The target is a toxin of the RelE/ParE family from a type II toxin-antitoxin system of Bacteroidota; the sequence may be one domain of a larger protein. In such systems, a partner antitoxin holds the toxin in check. The starting design is an antibody Fv, a VH paired with a VL. No binding measurement informs this note: the structures and the outcomes alike are computed.

Target sequence: MVEIRWLKEALDDMKDIHGYIARDSKSYARRQVVQLTDKVQILKTRILIGKIVEEVSREDIREIVHGHYRIIYRIVNDKRVDVLFVHHGARDIHRRLKDV

Starting design: VH: QVQLKESGPGLVAPSQSLSITCTVSGFSLTDYDDHWVRQPPGKGLEWLGVIDYEGDTAYNSALMSRLSINRDNSKSQVFLKLNSLQTDDTAIYYCARAAKELKYSLDYWGQGTLVTVSA VL: DIQMTQSPASLSASVGETVTITCRASENIGMPLAWYQHKQGKSPQLLVYNMMFLDEGVPSRFSGSGSGTQFSLKINSLQPEDFGSYYCQHSENGIFTFGGGTKLEIK

Backbone model:
């Protein structure tokens, strides 16, 4: 099975998503972060399921969409993916993609 | 309010079967997975199995030949059956739930019921 | 099957100390890791879900962290009510696996 590594920025994003939603509903915040986690777990068996991130146009930089969130990951090799960040689709992603 | 309560036989002889009922309230079994966990005296928690919100089951591989889980959604009850009891099946037995959308953890647990397997 | 190894198996500490309990998976498990507190005579209680998120009502002195195969539960400024046993738990394909537990005792 493929190793999934959550990079620090992606973990911070997940904390930020939870913290923002939890101001209004802790139950919904929990649901959202569990659902995002579940989407990423698909990569253990299907690393090509995400589509290429159009802004970068590299085969190794892909995304899975869940609700308003774009989960950006890098295919490091056939045994490892790195989750780079979890981005809210209404926000400008350009600056985050410069260093990938 | 969410509650789960286990009801079991207390004392059972070896080679017989154990039956425990988990009665739930405050939620529907069609929205949650129901898990079974036991703790033998002086030992840690041991997962036994699950009946998911769709009614499908999965079991601890070490126990699956002796274990079955069934439910009755109209009575809000889940049933654990463990056959061919041995003295090392003595434990506190718990039922616990996971939401279908929160499936990685057990947010509510019953009180547990002690079952002693002794001649 | 994935095995979860907790360390230490037991730990003595005083009120006000900070302790760390670790859980190691035999394979990479990603984020689906939970921590439970289990006090004698009571039911287990969820503390942390998905590695790092506190369940409702859990004091902020608890925190979870980890990466890949190595996970930690940290308890800052121990309180008398924190003594008891702690378990990590992984979930994969509907199958749950608990760690062996860590017993936290008053020094």
């Amino acid at each position: 099975m493929v190793e999934i590594r959550w990079l620090k920025e992606a973990l911070d994003d997940m904390k930020d998503i939870h913290g923002y939603i939890a101001r209004d509903s802790k139950s919904y915040a929990r649901r959202q972060v569990v659902q995002l986690t579940d989407k990423v777990q698909i990569l253990k068996t299907r690393i090509l399921i995400g589509k290429i991130v159009e802004e970068v146009s590299r085969e190794d930089i892909r995304e899975i969409v869940h609700g308003h969130y774009r989960i950006i990951y890098r295919i490091v090799n056939d045994k490892r993916v790195d989750v780079l960040f979890v981005h809210h689709g209404a926000r400008d992603i350009h600056r985050r993609l410069k260093d990938v | 309010q969410v509650q789960l309560k286990e009801s079991g036989p207390g004392l059972v002889a070896p080679s017989q079967s154990l039956s425990i009922t988990c009665t739930v309230s405050g939620f529907s079994l069609t929205d949650y997975d129901d898990h079974w966990v036991r703790q033998p005296p002086g030992k840690g928690l041991e997962w036994l199995g699950v009946i998911d919100y769709e009614g499908d089951t999965a079991y601890n591989s070490a126990l699956m030949s002796r274990l079955s889980i069934n439910r009755d959604n109209s009575k809000s009850q889940v049933f654990l059956k463990l056959n061919s009891l041995q003295t090392d099946d003595t434990a506190i037995y718990y039922c616990a739930r996971a939401a279908k959308e929160l499936k990685y953890s057990l947010d509510y647990w019953g009180q547990g019921t002690l079952v002693t397997v002794s001649a | 099957d994935i095995q979860m190894t907790q360390s230490p198996a037991s730990l003595s500490a005083s009120v006000g100390e900070t302790v760390t309990i670790t859980c190691r998976a035999s394979e990479n498990i990603g984020m689906p890791l939970a921590w439970y507190q289990h006090k004698q005579g009571k039911s287990p209680q969820l503390l942390v879900y998905n590695m790092m998120f506190l369940d409702e009502g859990v004091p902020s002195r608890f925190s979870g962290s980890g990466s890949g195969t190595q996970f930690s539960l940290k308890i800052n400024s121990l309180q008398p009510e924190d003594f008891g046993s702690y378990y990590c738990q992984h979930s994969e394909n509907g199958i749950f696996t608990f760690g062996g537990g860590t017993k936290l005792e008053i020094k």

Residues are numbered sequentially along each chain, not by an antibody scheme. The modelled site on the target is mostly helical, running from L11 to K44, with the strand residues E3 to W6 at one edge. It mixes nonpolar side chains (L11, M14, V33, V34) with basic ones (K15, R30, R31, K44) and one prominent acid, D38.

The VH reaches this surface through CDR-H3. E101 lies against target R31, L102 covers R30 and V34, K103 forms a salt bridge with D38, and Y104 rests on V34 while hydrogen-bonding to D38. The VL covers more ground. In CDR-L1, N28 meets E3 and the backbone of I4, M31 sits among W6, M14 and T37, and P32 touches T37 and Q41. Framework residue Y49 hydrogen-bonds to H18 and lies against R30 and V34. In CDR-L2, N50 hydrogen-bonds to T37, M51 and M52 reach L11, F53 nestles among M14, K15, H18 and V33, and D55 pairs with R30. In CDR-L3, E92 forms a salt bridge with K44. This design is the first reference.

## Variant 1: VH Y104K

The substitution replaces a CDR-H3 tyrosine that contacts target V34 and hydrogen-bonds to D38. The predicted binding call for Y104K against the target is a loss, so the reference is unchanged. K104 forms a salt bridge with D38, but the neighboring VH K103 gives up its own. Two VL contacts also disappear: the N28 hydrogen bond to the I4 backbone and the E92 salt bridge with K44. A likely reason is that lysine lacks the aromatic ring that covered V34, while its charge pair only replaces one already present.

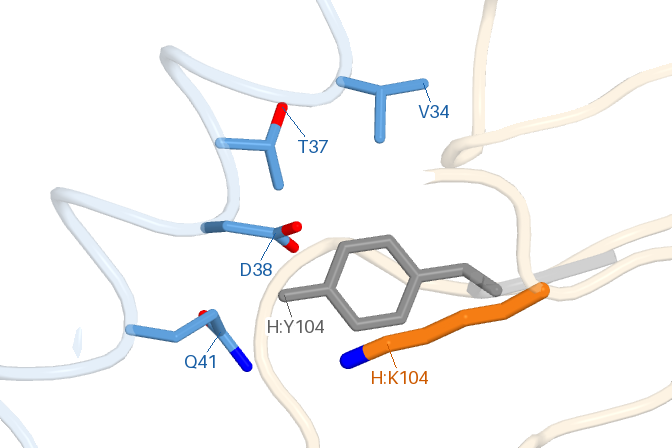
VH Y104K near target residues V34, T37, D38 and Q41, with the old side chain in gray, the new one in orange and the target in blue. In every panel, a dashed line is a polar contact in that particular model; the text goes by what most predictions agree on, which may be fewer bonds.

## Variant 2: VH K103Y

K103, also in CDR-H3, holds a salt bridge with target D38 in the reference, and here it becomes tyrosine. The variant carrying K103Y is predicted to underperform the reference in binding the target, and it is set aside. Y103 still engages D38, through a hydrogen bond and direct contact, and VH D107 gains a salt bridge with R30. The listed contacts therefore do not explain the loss.

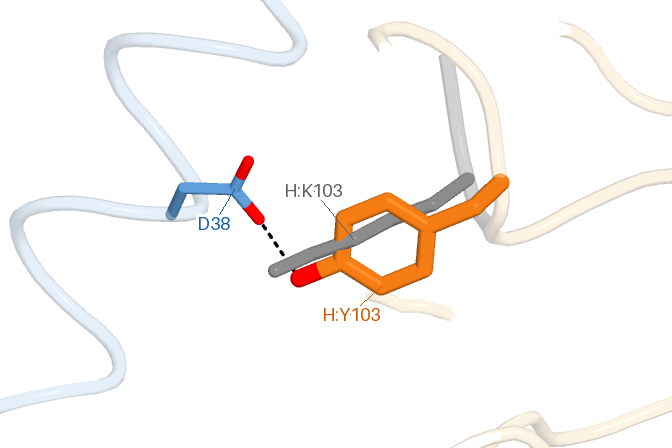
VH K103Y beside target residue D38.

## Variant 3: VH E101D

E101 sits in CDR-H3 and lies against target R31, with no salt bridge listed. Aspartate keeps the negative charge on a side chain one carbon shorter. With E101D, the binder is predicted to bind the target more readily, and this variant becomes the reference. D101 keeps its contact with R31 and adds a salt bridge with R30; in the VL, N28 gains a hydrogen bond to E3. The shorter acid probably suits the space beside these two arginines better.

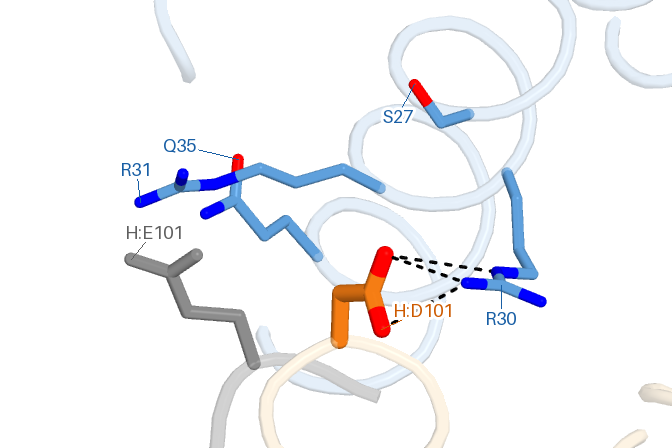
VH E101D near target residues S27, R30, R31 and Q35.

## Variant 4: VL N28E/P32F

Both substitutions fall in CDR-L1. In the reference, N28 contacts target E3 and hydrogen-bonds to it, while P32 lies against T37 and Q41. The predicted binding call for N28E/P32F is a loss, and the reference stays. E28 remains against E3, now with like charges close together. F32 keeps both of its predecessor's contacts, and VL M52 gains one with M14, but the salt bridge between VL E92 and K44 is lost. Repulsion between E28 and E3 is a plausible contributor, although the pair does not separate its effect from that of P32F.

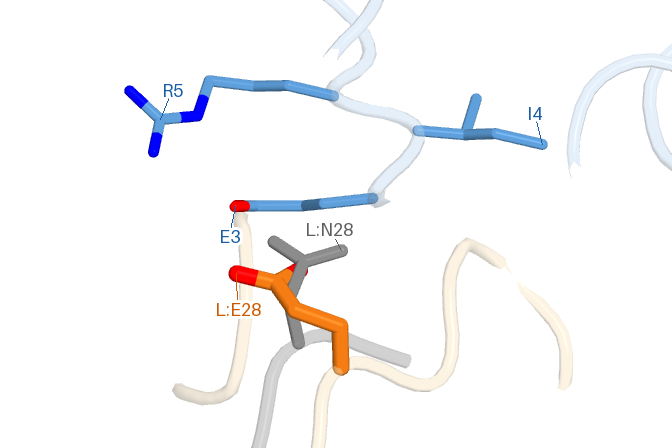
VL N28E near target residues E3, I4 and R5.

## Variant 5: VH D101E/L102N with VL D55L

This variant returns VH 101 to glutamate and alters two more positions. In the reference, D101 pairs with target R30 and touches R31, its CDR-H3 neighbor L102 covers R30, and D55 in CDR-L2 only grazes R30. The binder carrying all three substitutions is predicted to fall below the reference in binding the target, and none is kept. E101 now just brushes V34 and Q35. N102 still lies on R30, and L55 grazes it as D55 did. VL E56 picks up K26, while N28 loses its hydrogen bond to E3. Loss of the D101 charge pair may well matter, in line with E101D, but three changes arrive together and their shares remain unknown.

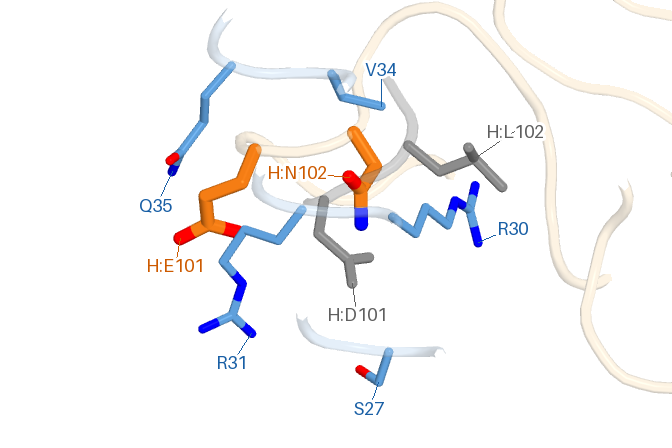
VH D101E/L102N near target residues S27, R30, R31, V34 and Q35.

## Variant 6: VH K103H with VL M31L

K103 again pairs with target D38 in the reference, and M31 in CDR-L1 sits among W6, M14 and T37. With K103H/M31L, the binder is predicted to bind the target more readily, and both substitutions enter the reference. H103 hydrogen-bonds to D38 in place of the salt bridge. L31 stays against W6 and T37 but no longer reaches M14. On paper these contacts are no richer than before, so they do not account for the gain, and neither substitution can be credited alone.

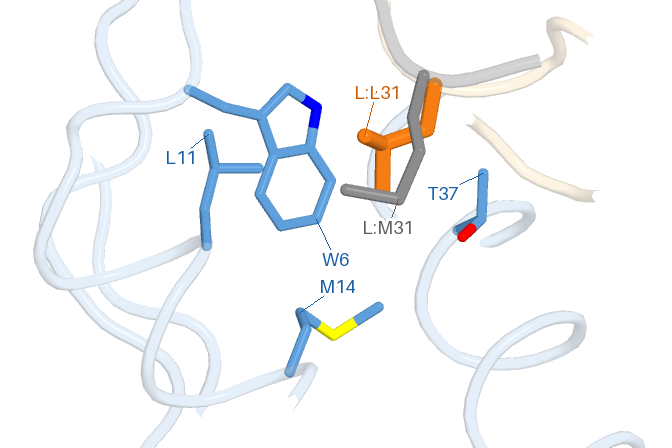
VL M31L near target residues W6, L11, M14 and T37.

## Variant 7: VH H103M

The reference now has histidine at VH 103, hydrogen-bonded to target D38, and methionine takes its place. The predicted binding call for H103M is a loss, so histidine remains. M103 still touches D38 but forms no hydrogen bond, while VL N50 gains a contact with T37. The likely reason is polarity: a nonpolar side chain is a poor partner for an acid.

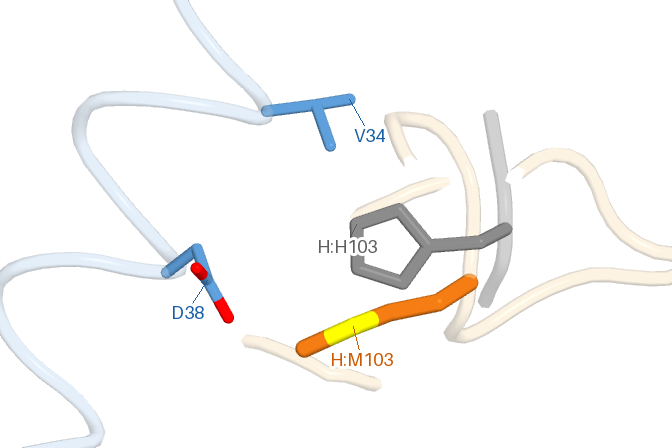
VH H103M near target residues V34 and D38.

## Variant 8: VH H103P with VL E92F

Here the hydrogen bond from H103 to target D38 and the salt bridge from E92, in CDR-L3, to K44 are both at stake. The binder carrying H103P/E92F is predicted to underperform the reference by a wide margin, and the reference stands. P103 only skims V34, and F92 turns up against M1 instead of K44. VH Y104 also loses its contacts with V34 and T37, although VL M52 gains M14. Both substitutions remove a polar partner from a charged target residue, which probably hurts, but the pair cannot show which matters more.

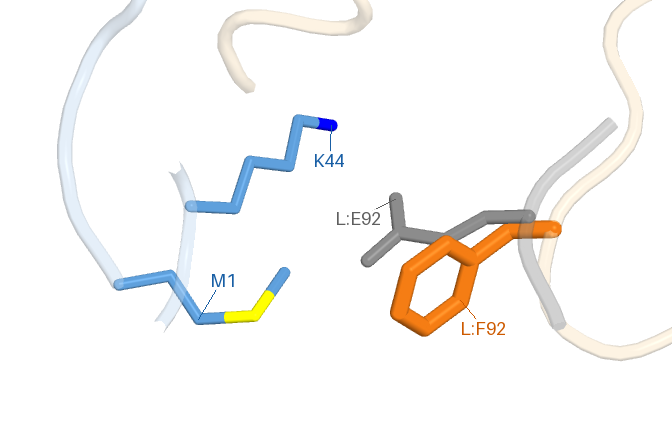
VL E92F near target residues M1 and K44.

## Variant 9: VH H103K with VL D55L

This variant restores lysine at VH 103, where histidine hydrogen-bonds to target D38, and replaces D55, which grazes R30. With H103K/D55L, the binder is predicted to bind the target less readily, and neither substitution is adopted. K103 regains the salt bridge with D38 and also touches V34, while L55 still grazes R30. Since the lysine contacts look sound, removal of the negative charge near R30 is one possible cause; the pairing leaves this open.

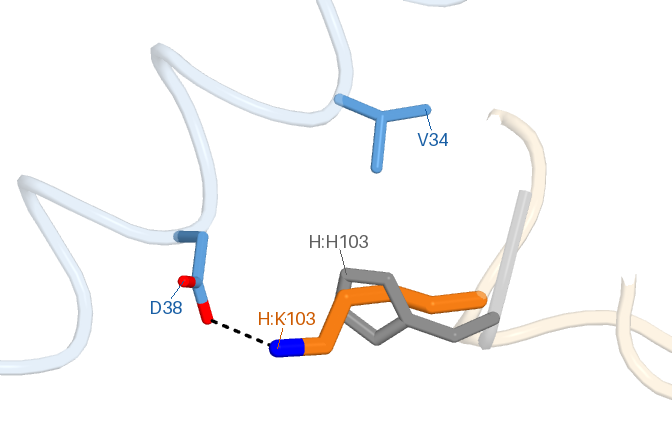
VH H103K near target residues V34 and D38.

## Variant 10: VH D101R with VL L31F

In the reference, D101 forms its salt bridge with target R30 and touches R31, and L31 contacts W6 and T37. The predicted binding call for D101R/L31F is a heavy loss, and the reference is kept. The model does not place this variant reliably, so no new contacts can be read for either residue. Arginine at 101 would bring positive charge toward two arginines, a likely source of repulsion, though the part played by L31F is unknown.

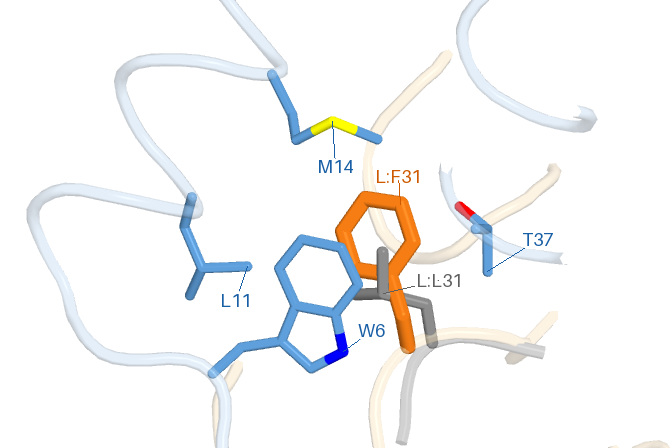
VL L31F near target residues W6, L11, M14 and T37.

## Variant 11: VL F53H

F53, in CDR-L2, lies among target residues M14, K15, H18 and V33. The binder carrying F53H alone is predicted to fall far below the reference in binding the target, so phenylalanine stays. H53 keeps H18 and V33 but loses M14 and K15, and VL M52 lets go of L11. A smaller, more polar ring probably fills this largely nonpolar pocket less well.

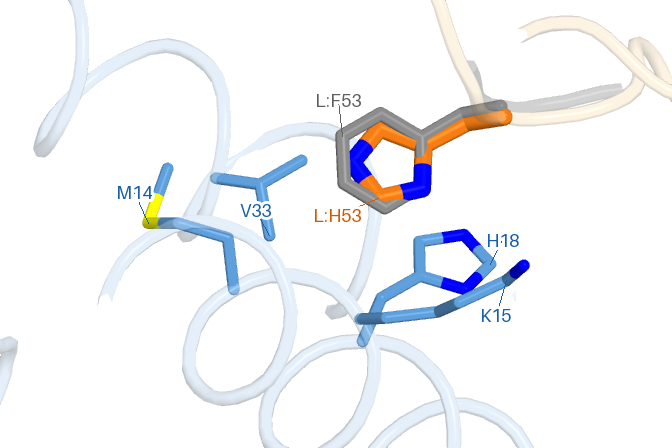
VL F53H near target residues M14, K15, H18 and V33.

## Variant 12: VH L102I with VL Y49F/F53Q

L102 covers target R30. Framework Y49 hydrogen-bonds to H18 and lies against R30 and V34, and F53 fills its place among M14, K15, H18 and V33. With all three replaced, the binder is predicted to bind the target much less readily, and the reference is unchanged. The modelled placement is too uncertain to assign new contacts. Loss of the F53 ring is a reasonable suspect, given F53H, but this variant isolates none of its substitutions.

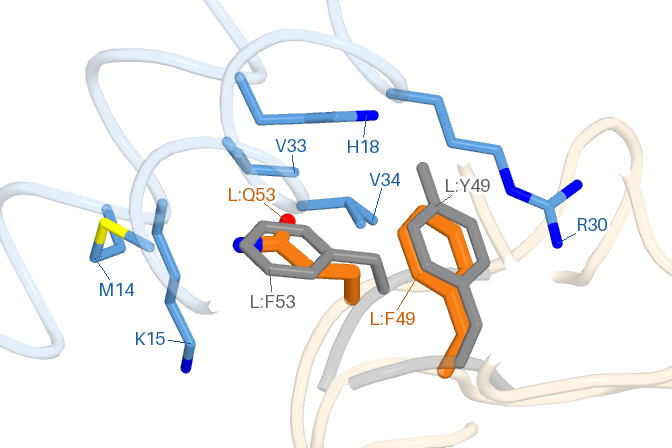
VL Y49F/F53Q near target residues M14, K15, H18, R30, V33 and V34.

## Variant 13: VL Y49E

Y49 is again the residue that bonds to target H18 and covers R30 and V34, here replaced by an acid. The predicted binding call for Y49E is a large loss, and tyrosine is retained. E49 forms a salt bridge with R30 but gives up H18 and V34, and VL M51 loses L11. The new charge pair apparently does not make up for the missing aromatic ring.

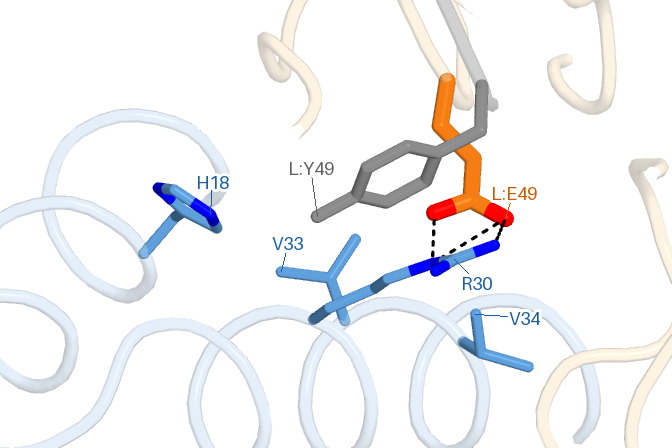
VL Y49E near target residues H18, R30, V33 and V34.

## Variant 14: VH D101A/H103S

Both CDR-H3 substitutions shorten side chains that engage charged target residues: D101 with R30 and R31, H103 with D38. The binder carrying D101A/H103S is predicted to trail the reference badly in binding the target, and both originals stay. A101 merely brushes V34 and Q35, S103 brushes V34, and VH L102 comes away from R30. VH D107 gains a salt bridge with R30, and VL N50 a contact with T37. Losing two polar anchors together probably outweighs those gains, though their individual costs are not resolved.

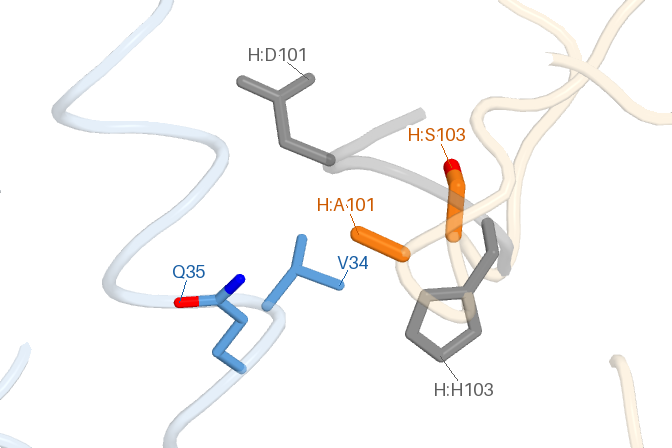
VH D101A/H103S near target residues V34 and Q35, with the old binder laid onto the new pose.

## Variant 15: VH L106A with VL P32I/M51A

L106, in CDR-H3, has no steady contact with the target. P32, in CDR-L1, touches target T37 and Q41, and M51, in CDR-L2, touches L11. With L106A/P32I/M51A, the binder is predicted to bind the target more readily, and all three substitutions join the reference. A106 and A51 make no steady contact, I32 keeps only Q41, and VL framework residue S67 picks up L11. These contacts do not explain the gain, and no single substitution can claim it.

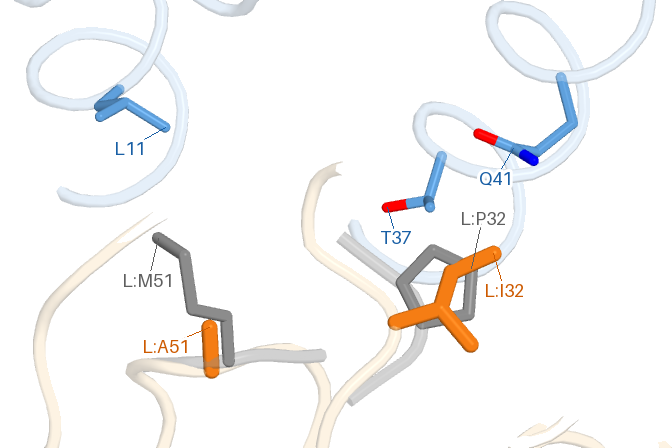
VL P32I/M51A near target residues L11, T37 and Q41.

## The final design

The last reference is the best design overall and is predicted to bind far better than the start. It carries E101D, K103H and L106A in the VH, and M31L, P32I and M51A in the VL. Its interface is modelled with confidence.

Final design: VH: QVQLKESGPGLVAPSQSLSITCTVSGFSLTDYDDHWVRQPPGKGLEWLGVIDYEGDTAYNSALMSRLSINRDNSKSQVFLKLNSLQTDDTAIYYCARAAKDLHYSADYWGQGTLVTVSA VL: DIQMTQSPASLSASVGETVTITCRASENIGLILAWYQHKQGKSPQLLVYNAMFLDEGVPSRFSGSGSGTQFSLKINSLQPEDFGSYYCQHSENGIFTFGGGTKLEIK

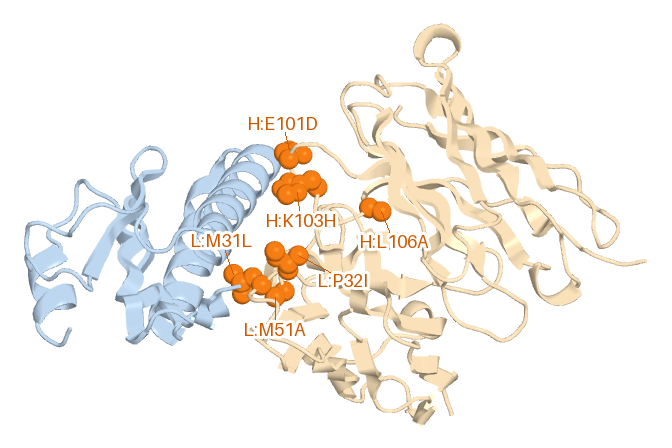
The whole final complex, with the target in pale blue, the binder in pale orange and the side chains that differ from the start as orange spheres.

## What this target wants from a binder

The predictions favor a binder that matches the target's charges and covers its nonpolar helix surface with aromatic rings. Beside R30 and R31, VH 101 should be a short acid: aspartate is preferred to glutamate in a single substitution, while alanine and arginine appear only in losing combinations. Facing D38, VH 103 does best as histidine. Methionine loses on its own, but the gain from lysine to histidine came alongside M31L. VH 104 should stay tyrosine, which serves both V34 and D38.

On the VL side, Y49 and F53 are the clearest anchors. Tyrosine suits H18, R30 and V34, phenylalanine suits the pocket around M14, H18 and V33, and a single polar or charged replacement at either is predicted to cost a great deal. N28 beside E3, E92 opposite K44 and D55 near R30 are worth keeping, with less certainty, because their replacements were tried only in combinations. Leucine at VL 31, isoleucine at VL 32, and alanine at VL 51 and VH 106 are favored as parts of winning sets, not as proven individual gains.

The main things to avoid are an acid next to E3, a basic residue next to R30 and R31, and trading an aromatic ring for a new salt bridge.